# Minibinder interface with a BON domain-containing protein

An arginine stands out on an exposed strand of the target, a BON domain-containing protein from Gammaproteobacteria, offering both a backbone to pair with and a positive charge. A 65-residue minibinder lays its second strand alongside it and reaches a neighbouring helix with a loop.

Target sequence: MSPLRLVLLLSAALSLNACTSLINAVTSEAIEPDPSETSIGTDIDDWQMATMIGVNIKKASAQLANSHINVNTYNKVVLLTGEVANSELRALAGTTARNYKGVRQVYNELKLQGSSSLLARTNDSWLTSKVKGKLLADQAIDSSEIEVVTEGGIVYLMGIVSRTSADQATAVTSHTGGVVKVVRVFEYLD

Starting binder: MKNRYFEVEILRKDPDTKKWYPMLFVVNGKNIVKPDDTLEEVKKRIEEYYRKQPDIKILDFKEIK

Predicted complex (target, then binder):
């Protein structure tokens, strides 16, 4: 019994118009050469890494395949969020992710079903949208370089940003209604 | 009437490797501390709040805006 579908349908009433130029190729000018391969190769490698780790986790166990698990990767740092049935499955998911070649760090933030306050009702999609909107509105924040992952009222901020941008993003996010905790999963340019 | 926010630096024990790694987070202390707590009282409450979590060791904390 969630009215989220109705809200999404109502919010889609605005017509699409002149912004089609932004759709054509975020990628045509989005990736700039870097002295290292981290900026360009990292984005593509991270997407592949997250996808393949997700596949590997599902293959590791039927119970994991049926679990709600999100894999997010930024600069080969992997974040696992969601819920699994027990601690053995949580460990298996983490080990599976860590065994993927090139992974630098795994933050295994999977929660155990039925054992925690994390089963409190949360509207993580709505909370994510609220946080992203506030980050986008703040001119001191390079919001395009920040990945927002929300689980159970906990917001994980991932990205490669300046310390100033990270500090402001953390402040904005922590003051957002419904956010219980903000975990900084940043790497800093400066 | 005042929300109090704390930046907390911890070591978290990885559930699969059992190794400790640093983590930094900000928490709204509304349910942890009282508005009129002194820094010493805040320290005690934060330490008590996390003492029940054997996979977490507090390295440092500070109050932020």
């Amino acid at each position: 019994m969630s009215p989220l579908r109705l809200v999404l349908l109502l919010s889609a009433a605005l017509s699409l118009n002149a912004c089609t130029s932004l759709i054509n190729a975020v990628t045509s000018e989005a990736i700039e050469p870097d002295p290292s391969e981290t900026s360009i190769g990292t984005d593509i490698d991270d997407w592949q890494m997250a996808t393949m780790i997700g596949v590997n986790i599902k293959k590791a166990s039927a119970q994991l395949a049926n679990s709600h698990i999100n894999v997010n990767t930024y600069n080969k740092v992997v974040l696992l969020t969601g819920e699994v049935a027990n601690s053995e499955l949580r460990a298996l998911a983490g080990t599976t992710a860590r065994n993927y070649k090139g992974v630098r760090q795994v933050y295994n933030e999977l929660k155990l079903q039925g054992s925690s306050s994390l089963l409190a009702r949360t509207n993580d999609s709505w909370l994510t949208s609220k946080v992203k909107g506030k980050l986008l509105a703040d001119q001191a924040i390079d919001s395009s370089e920040i990945e927002v992952v929300t689980e159970g009222g906990i917001v994980y901020l991932m990205g490669i940003v300046s310390r100033t941008s990270a500090d402001q993003a953390t402040a904005v996010t922590s003051h957002t209604g419904g956010v219980v905790k903000v975990v900084r999963v940043f790497e800093y340019l400066d | 009437m005042k929300n109090r926010y704390f930046e907390v630096e911890i070591l978290r024990k990885d559930p699969d490797t059992k190794k400790w790694y640093p983590m930094l987070f900000v928490v709204n202390g509304k349910n942890i501390v009282k508005p009129d707590d002194t820094l010493e009282e805040v320290k005690k409450r934060i330490e008590e709040y996390y003492r029940k979590q054997p996979d977490i060791k507090i390295l440092d904390f500070k109050e932020i805006k």

All structures and outcomes here come from computation, not from binding measurements. Each variant is compared with the baseline, the best design up to that point.

## Binder loop and strands

Our model estimates that the binder swap D16N diminishes binding. In the loop, D16 rests against target A91 and G94, hydrogen-bonds to the T95 backbone and forms a salt bridge with R98. Asparagine has a similar shape but no charge, and this variant cannot be placed reliably on the target. Negative charge may therefore help here, and D16 stays.

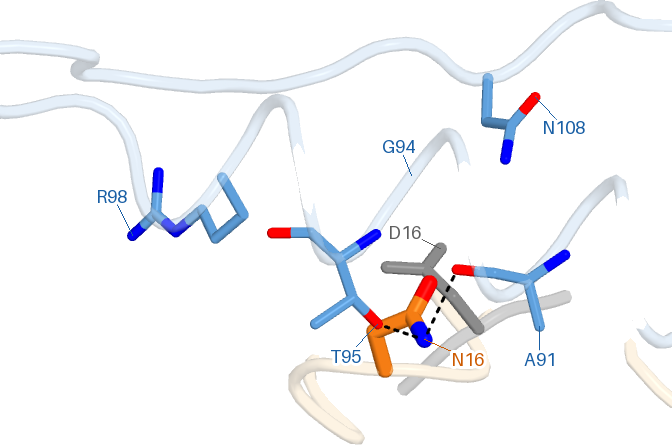
D16N beside target A91, G94, T95 and R98, with the old side chain in gray, the new one in orange and target residues in blue. Here and below, any dashes link polar atoms that lie close in one sampled model; a bond that most other predictions lack is treated as absent in the text.

It would seem that L24S leaves predicted affinity higher. Either residue in this second-strand position makes a backbone hydrogen bond with target R184, but serine gives up leucine's packing against it. A small polar group may suit the charged neighbour better, though the contacts do not explain the gain. S24 joins the baseline.

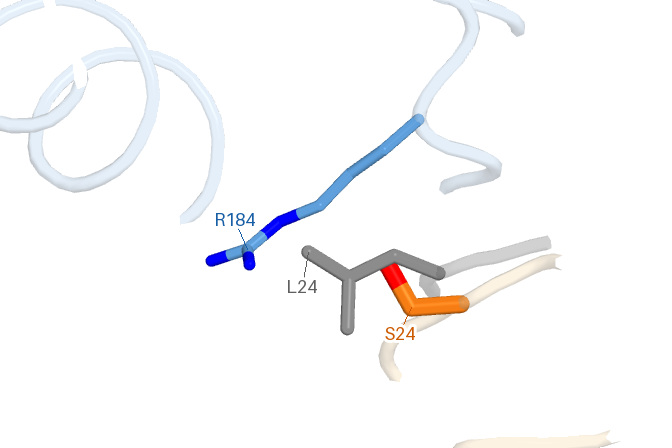
L24S next to target R184.

In the R12S variant, the binder's hold is predicted to be far weaker. From the first strand, R12 forms a salt bridge with target E109 and hydrogen-bonds to the N108 backbone, despite lying near the like charge of R90. With serine, no dependable binding arrangement emerges, perhaps because it is too short to reach those partners. The swap is dropped.

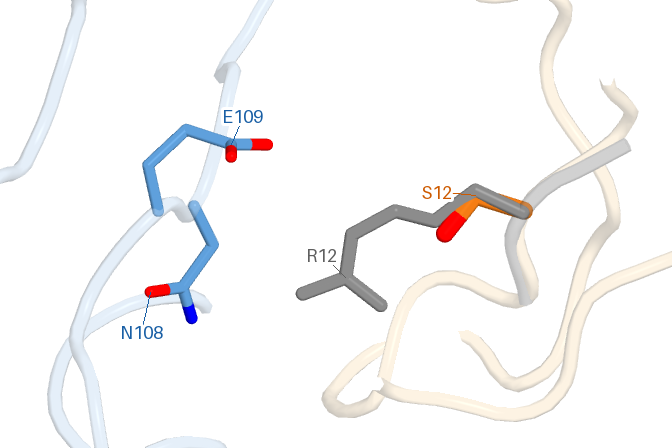
R12S with target N108 and E109.

## Around target R90

P54F is classed by the model as strongly affinity-enhancing. The loop proline has no lasting contact with the target, whereas phenylalanine lies against R90 and E109. Binder Q53 also engages target R90, K111 and L112, and binder R12 no longer sits close to R90. The broad ring plausibly covers unused surface and settles its neighbours. F54 is carried forward.

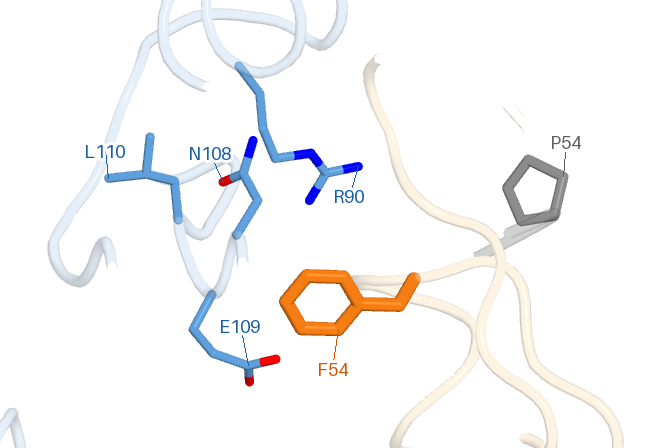
P54F near target R90 and E109, with the old binder laid onto the new pose.

For P15Q together with Q53M, the model expects binding to fall. Q15 trades proline's packing against target R90 and N108 for contact with A91 and hydrogen bonds to R90 and the S87 backbone. In the binder helix, M53 keeps the backbone bond to target R90 but loses K111 and L112, and binder D16 slips from target A91 and G94. The losses may outweigh the gains, but neither swap can be blamed alone. Neither is kept.

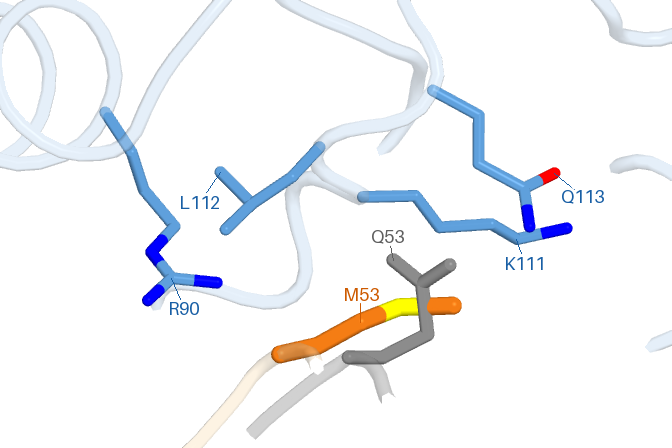
Q53M with target R90, K111 and L112.

Our model estimates that P15D leaves binding about the same. Aspartate forms a salt bridge with target R90 and touches A91 instead of N108. The added attraction may only offset the loss of proline's fit and rigidity, and the baseline retains P15.

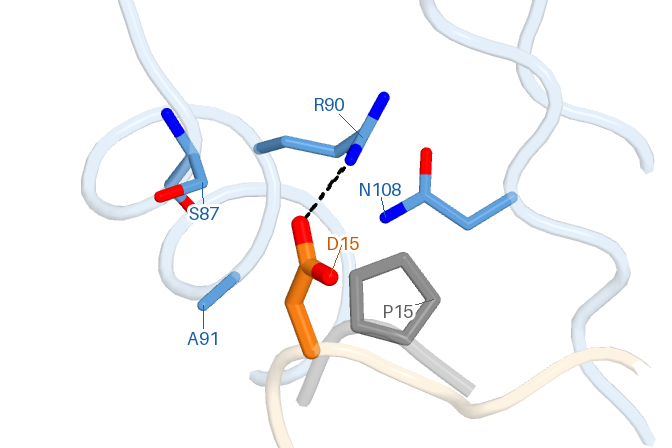
P15D among target S87, R90, A91 and N108.

## Binder sheet and helix end

It would seem that E7W leaves predicted affinity where it was. The first-strand glutamate forms a salt bridge with target R184, while tryptophan leans against that residue. Aromatic rings often sit well on arginine, so one interaction may substitute for the other. The baseline is unchanged.

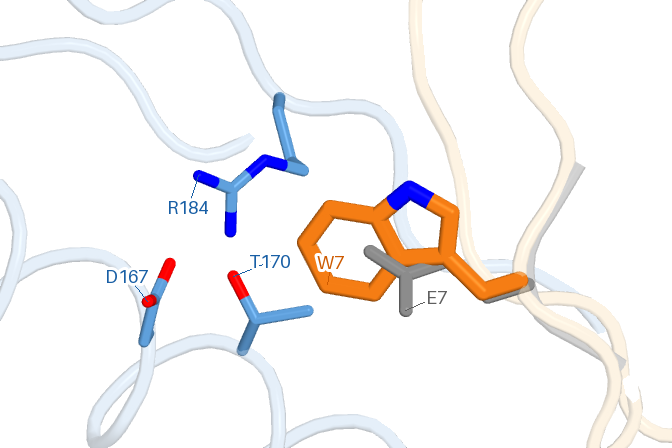
E7W near target D167, T170 and R184.

In the Q53N variant, the modelled hold on the target is essentially unchanged. The shorter residue preserves contacts with target R90, K111 and L112 and adds a hydrogen bond to S115. That bond brings no evident benefit, possibly because it replaces one to water. Q53 stays.

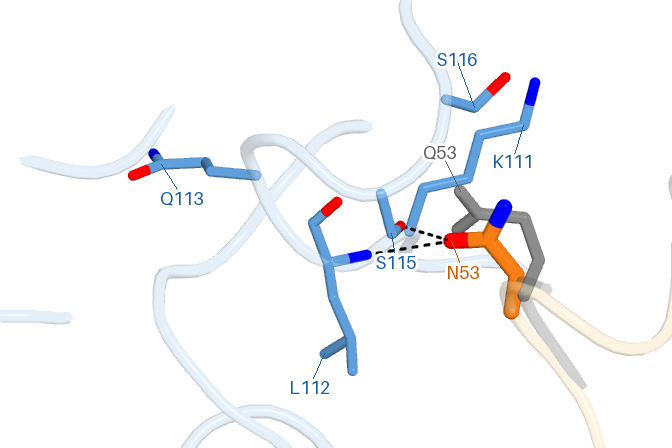
Q53N beside target K111, L112 and S115.

E7D is predicted to be affinity-enhancing. Both acids form a salt bridge with target R184, so the contacts alone do not account for the difference. Aspartate is shorter and may hold its charge in place with less loss of flexibility. D7 enters the baseline.

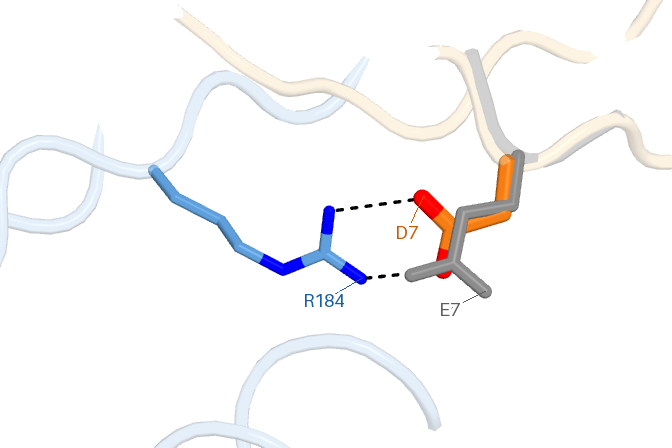
E7D facing target R184.

For M23L, the model expects binding to hold steady. Methionine on the second strand touches target V183, and leucine touches Y107 as well. Either hydrophobic side chain appears adequate for this patch, and M23 remains.

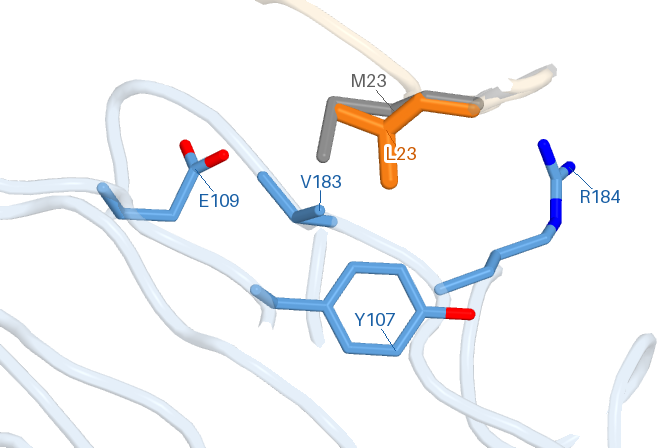
M23L with target Y107, E109 and V183.

Our model estimates that F25I diminishes binding sharply. Both second-strand residues sit against target K181 and V183. Elsewhere, binder D16 loses a hydrogen bond to target T95, while binder S24 and N28 gain contacts with target R184 and V179, respectively. These shifts do not clearly explain so large a drop. The flat ring probably covers the target strand better than branched isoleucine, and F25 is retained.

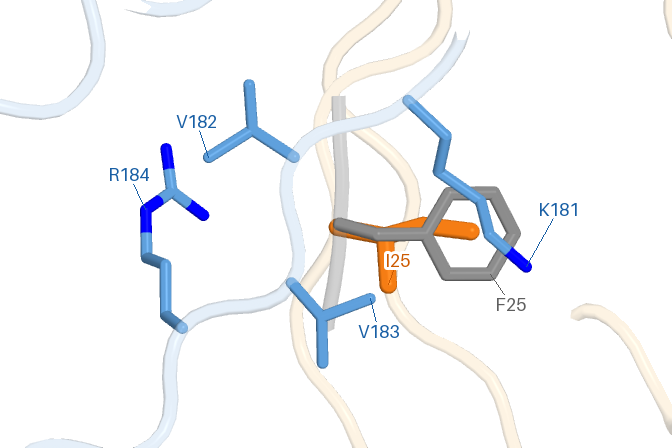
F25I over target K181, V182, V183 and R184.

It would seem that D7M combined with F54G leaves predicted affinity far lower. M7 only grazes target R184, with no salt bridge, and G54 has no side chain to lay against R90 and E109. Binder Q53 lets go of target K111 and L112, binder D16 loses a hydrogen bond to T95, and binder R12 again nears R90. Much of this reverses the changes seen with P54F, although each swap's share is unknown. Both are discarded.

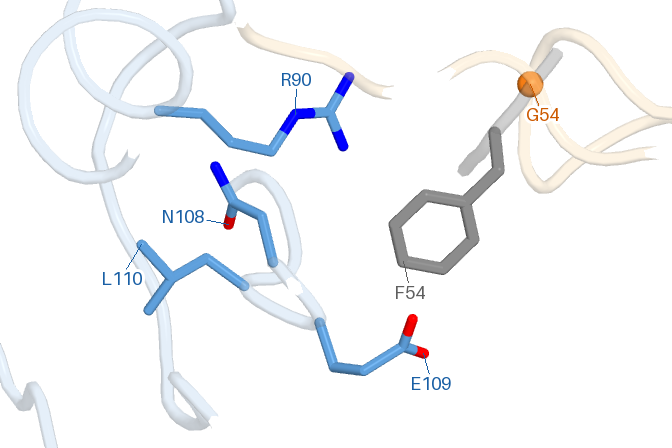
F54G near target R90, N108, E109 and L110.

## Target loop and flanking helices

In the variant with R12Q and Y49D, the binder's hold is predicted to be stronger. Q12 hydrogen-bonds to target E109, giving up arginine's salt bridge and its bond to the N108 backbone. On the binder helix, Y49 makes no consistent contact, whereas D49 nestles against target S117 and L118, hydrogen-bonding to the serine and to the leucine's backbone.

Binder V27 also meets target L119, and binder I32 meets L118 and L119, although binder Y50 loses target K181. Engagement of this target loop plausibly drives the gain, but the swaps are not tested separately. Both pass into the baseline.

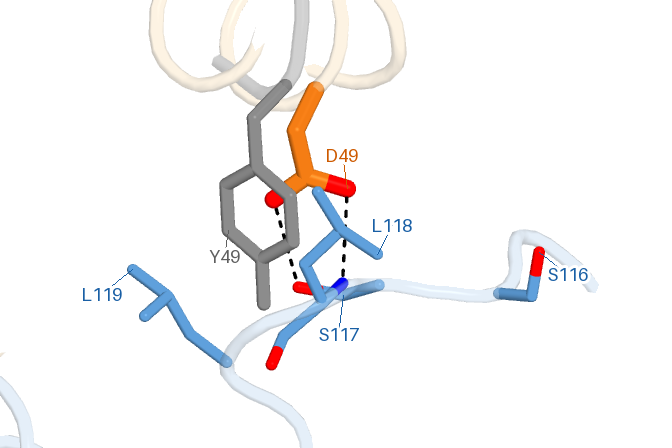
Y49D beside target S116, S117, L118 and L119.

For V26D, the model expects binding to fall steeply. On the second strand, valine fits against target T170 and S174 while its backbone pairs with V182. Aspartate keeps the pairing and the T170 contact and adds a salt bridge with R184, but loses S174. New hydrogen bonds from binder Y21, N28 and Y50 do not rescue it. Stripping water from a charge in this snug position is probably too costly, and V26 stays.

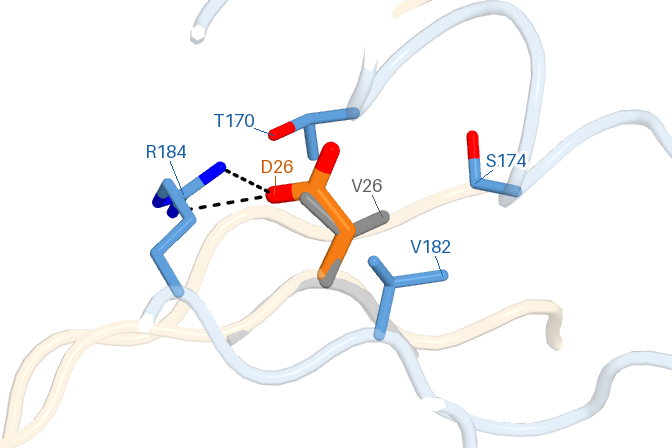
V26D among target T170, S174, V182 and R184.

Our model estimates that D16E makes little difference to binding. Glutamate still touches target A91 and T95 and hydrogen-bonds to T95, but loses G94, the T95 backbone bond and the R98 salt bridge. Set beside D16N, this suggests that negative charge matters more than that particular bridge. The baseline keeps D16.

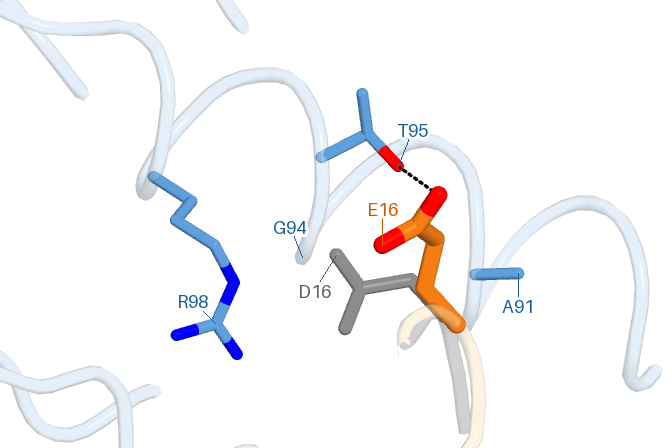
D16E with target A91, G94, T95 and R98.

It would seem that V26I leaves computed affinity about where it was. Like valine, isoleucine contacts target T170 and S174 and pairs with the V182 backbone. The site apparently has room for a slightly larger nonpolar side chain without rewarding it, and the swap is not adopted.

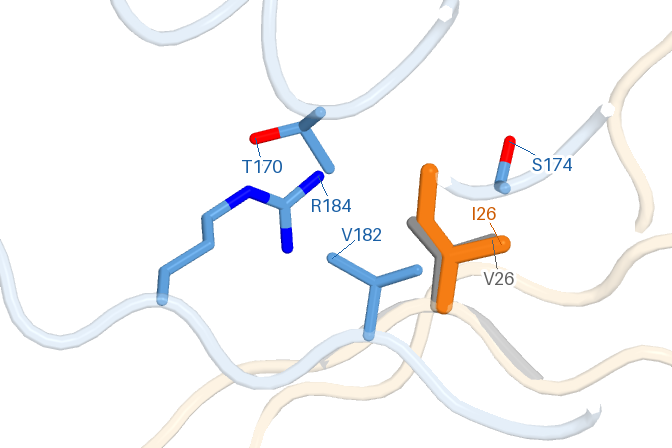
V26I among target T170, S174, V182 and R184.

## The whole interface

The best design overall carries E7D, R12Q, L24S, Y49D and P54F. It is predicted to bind far better than the start, and its interface is modelled with confidence.

Final binder: MKNRYFDVEILQKDPDTKKWYPMSFVVNGKNIVKPDDTLEEVKKRIEEDYRKQFDIKILDFKEIK

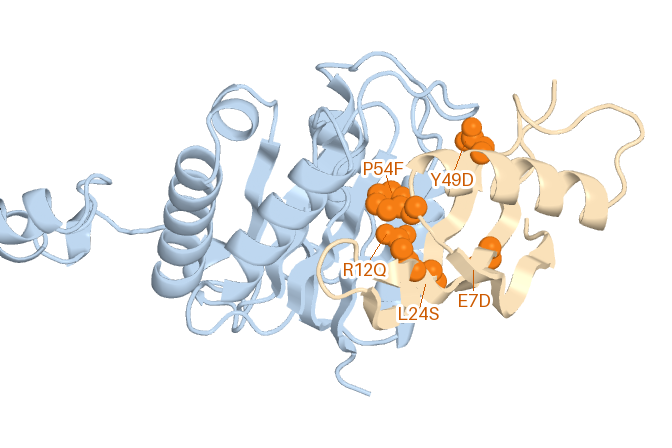
The final complex, with the target in pale blue, the binder in pale orange and side chains that differ from the start as orange spheres.

The predictions favor a binder strand whose backbone pairs with target V180, V182 and R184. Along it, they prefer serine to leucine at 24, an aromatic ring at 25 over target K181 and V183, and valine or isoleucine at 26 against T170 and S174. Methionine and leucine serve equally at 23, and aspartate does best at 7, opposite target R184.

Around that core, they favor an acid at binder 16 and phenylalanine at 54, the latter against target R90 and E109. Glutamine at 12 and aspartate at 49 are favored as a pair, reaching target E109 and the S117 loop, and either amide suits 53.

The swaps predicted to be worth avoiding are asparagine at 16, serine at 12, isoleucine at 25 and aspartate at 26, along with the pairs P15Q/Q53M and D7M/F54G. An added hydrogen bond or salt bridge does not reliably improve predicted binding, especially when it costs existing packing.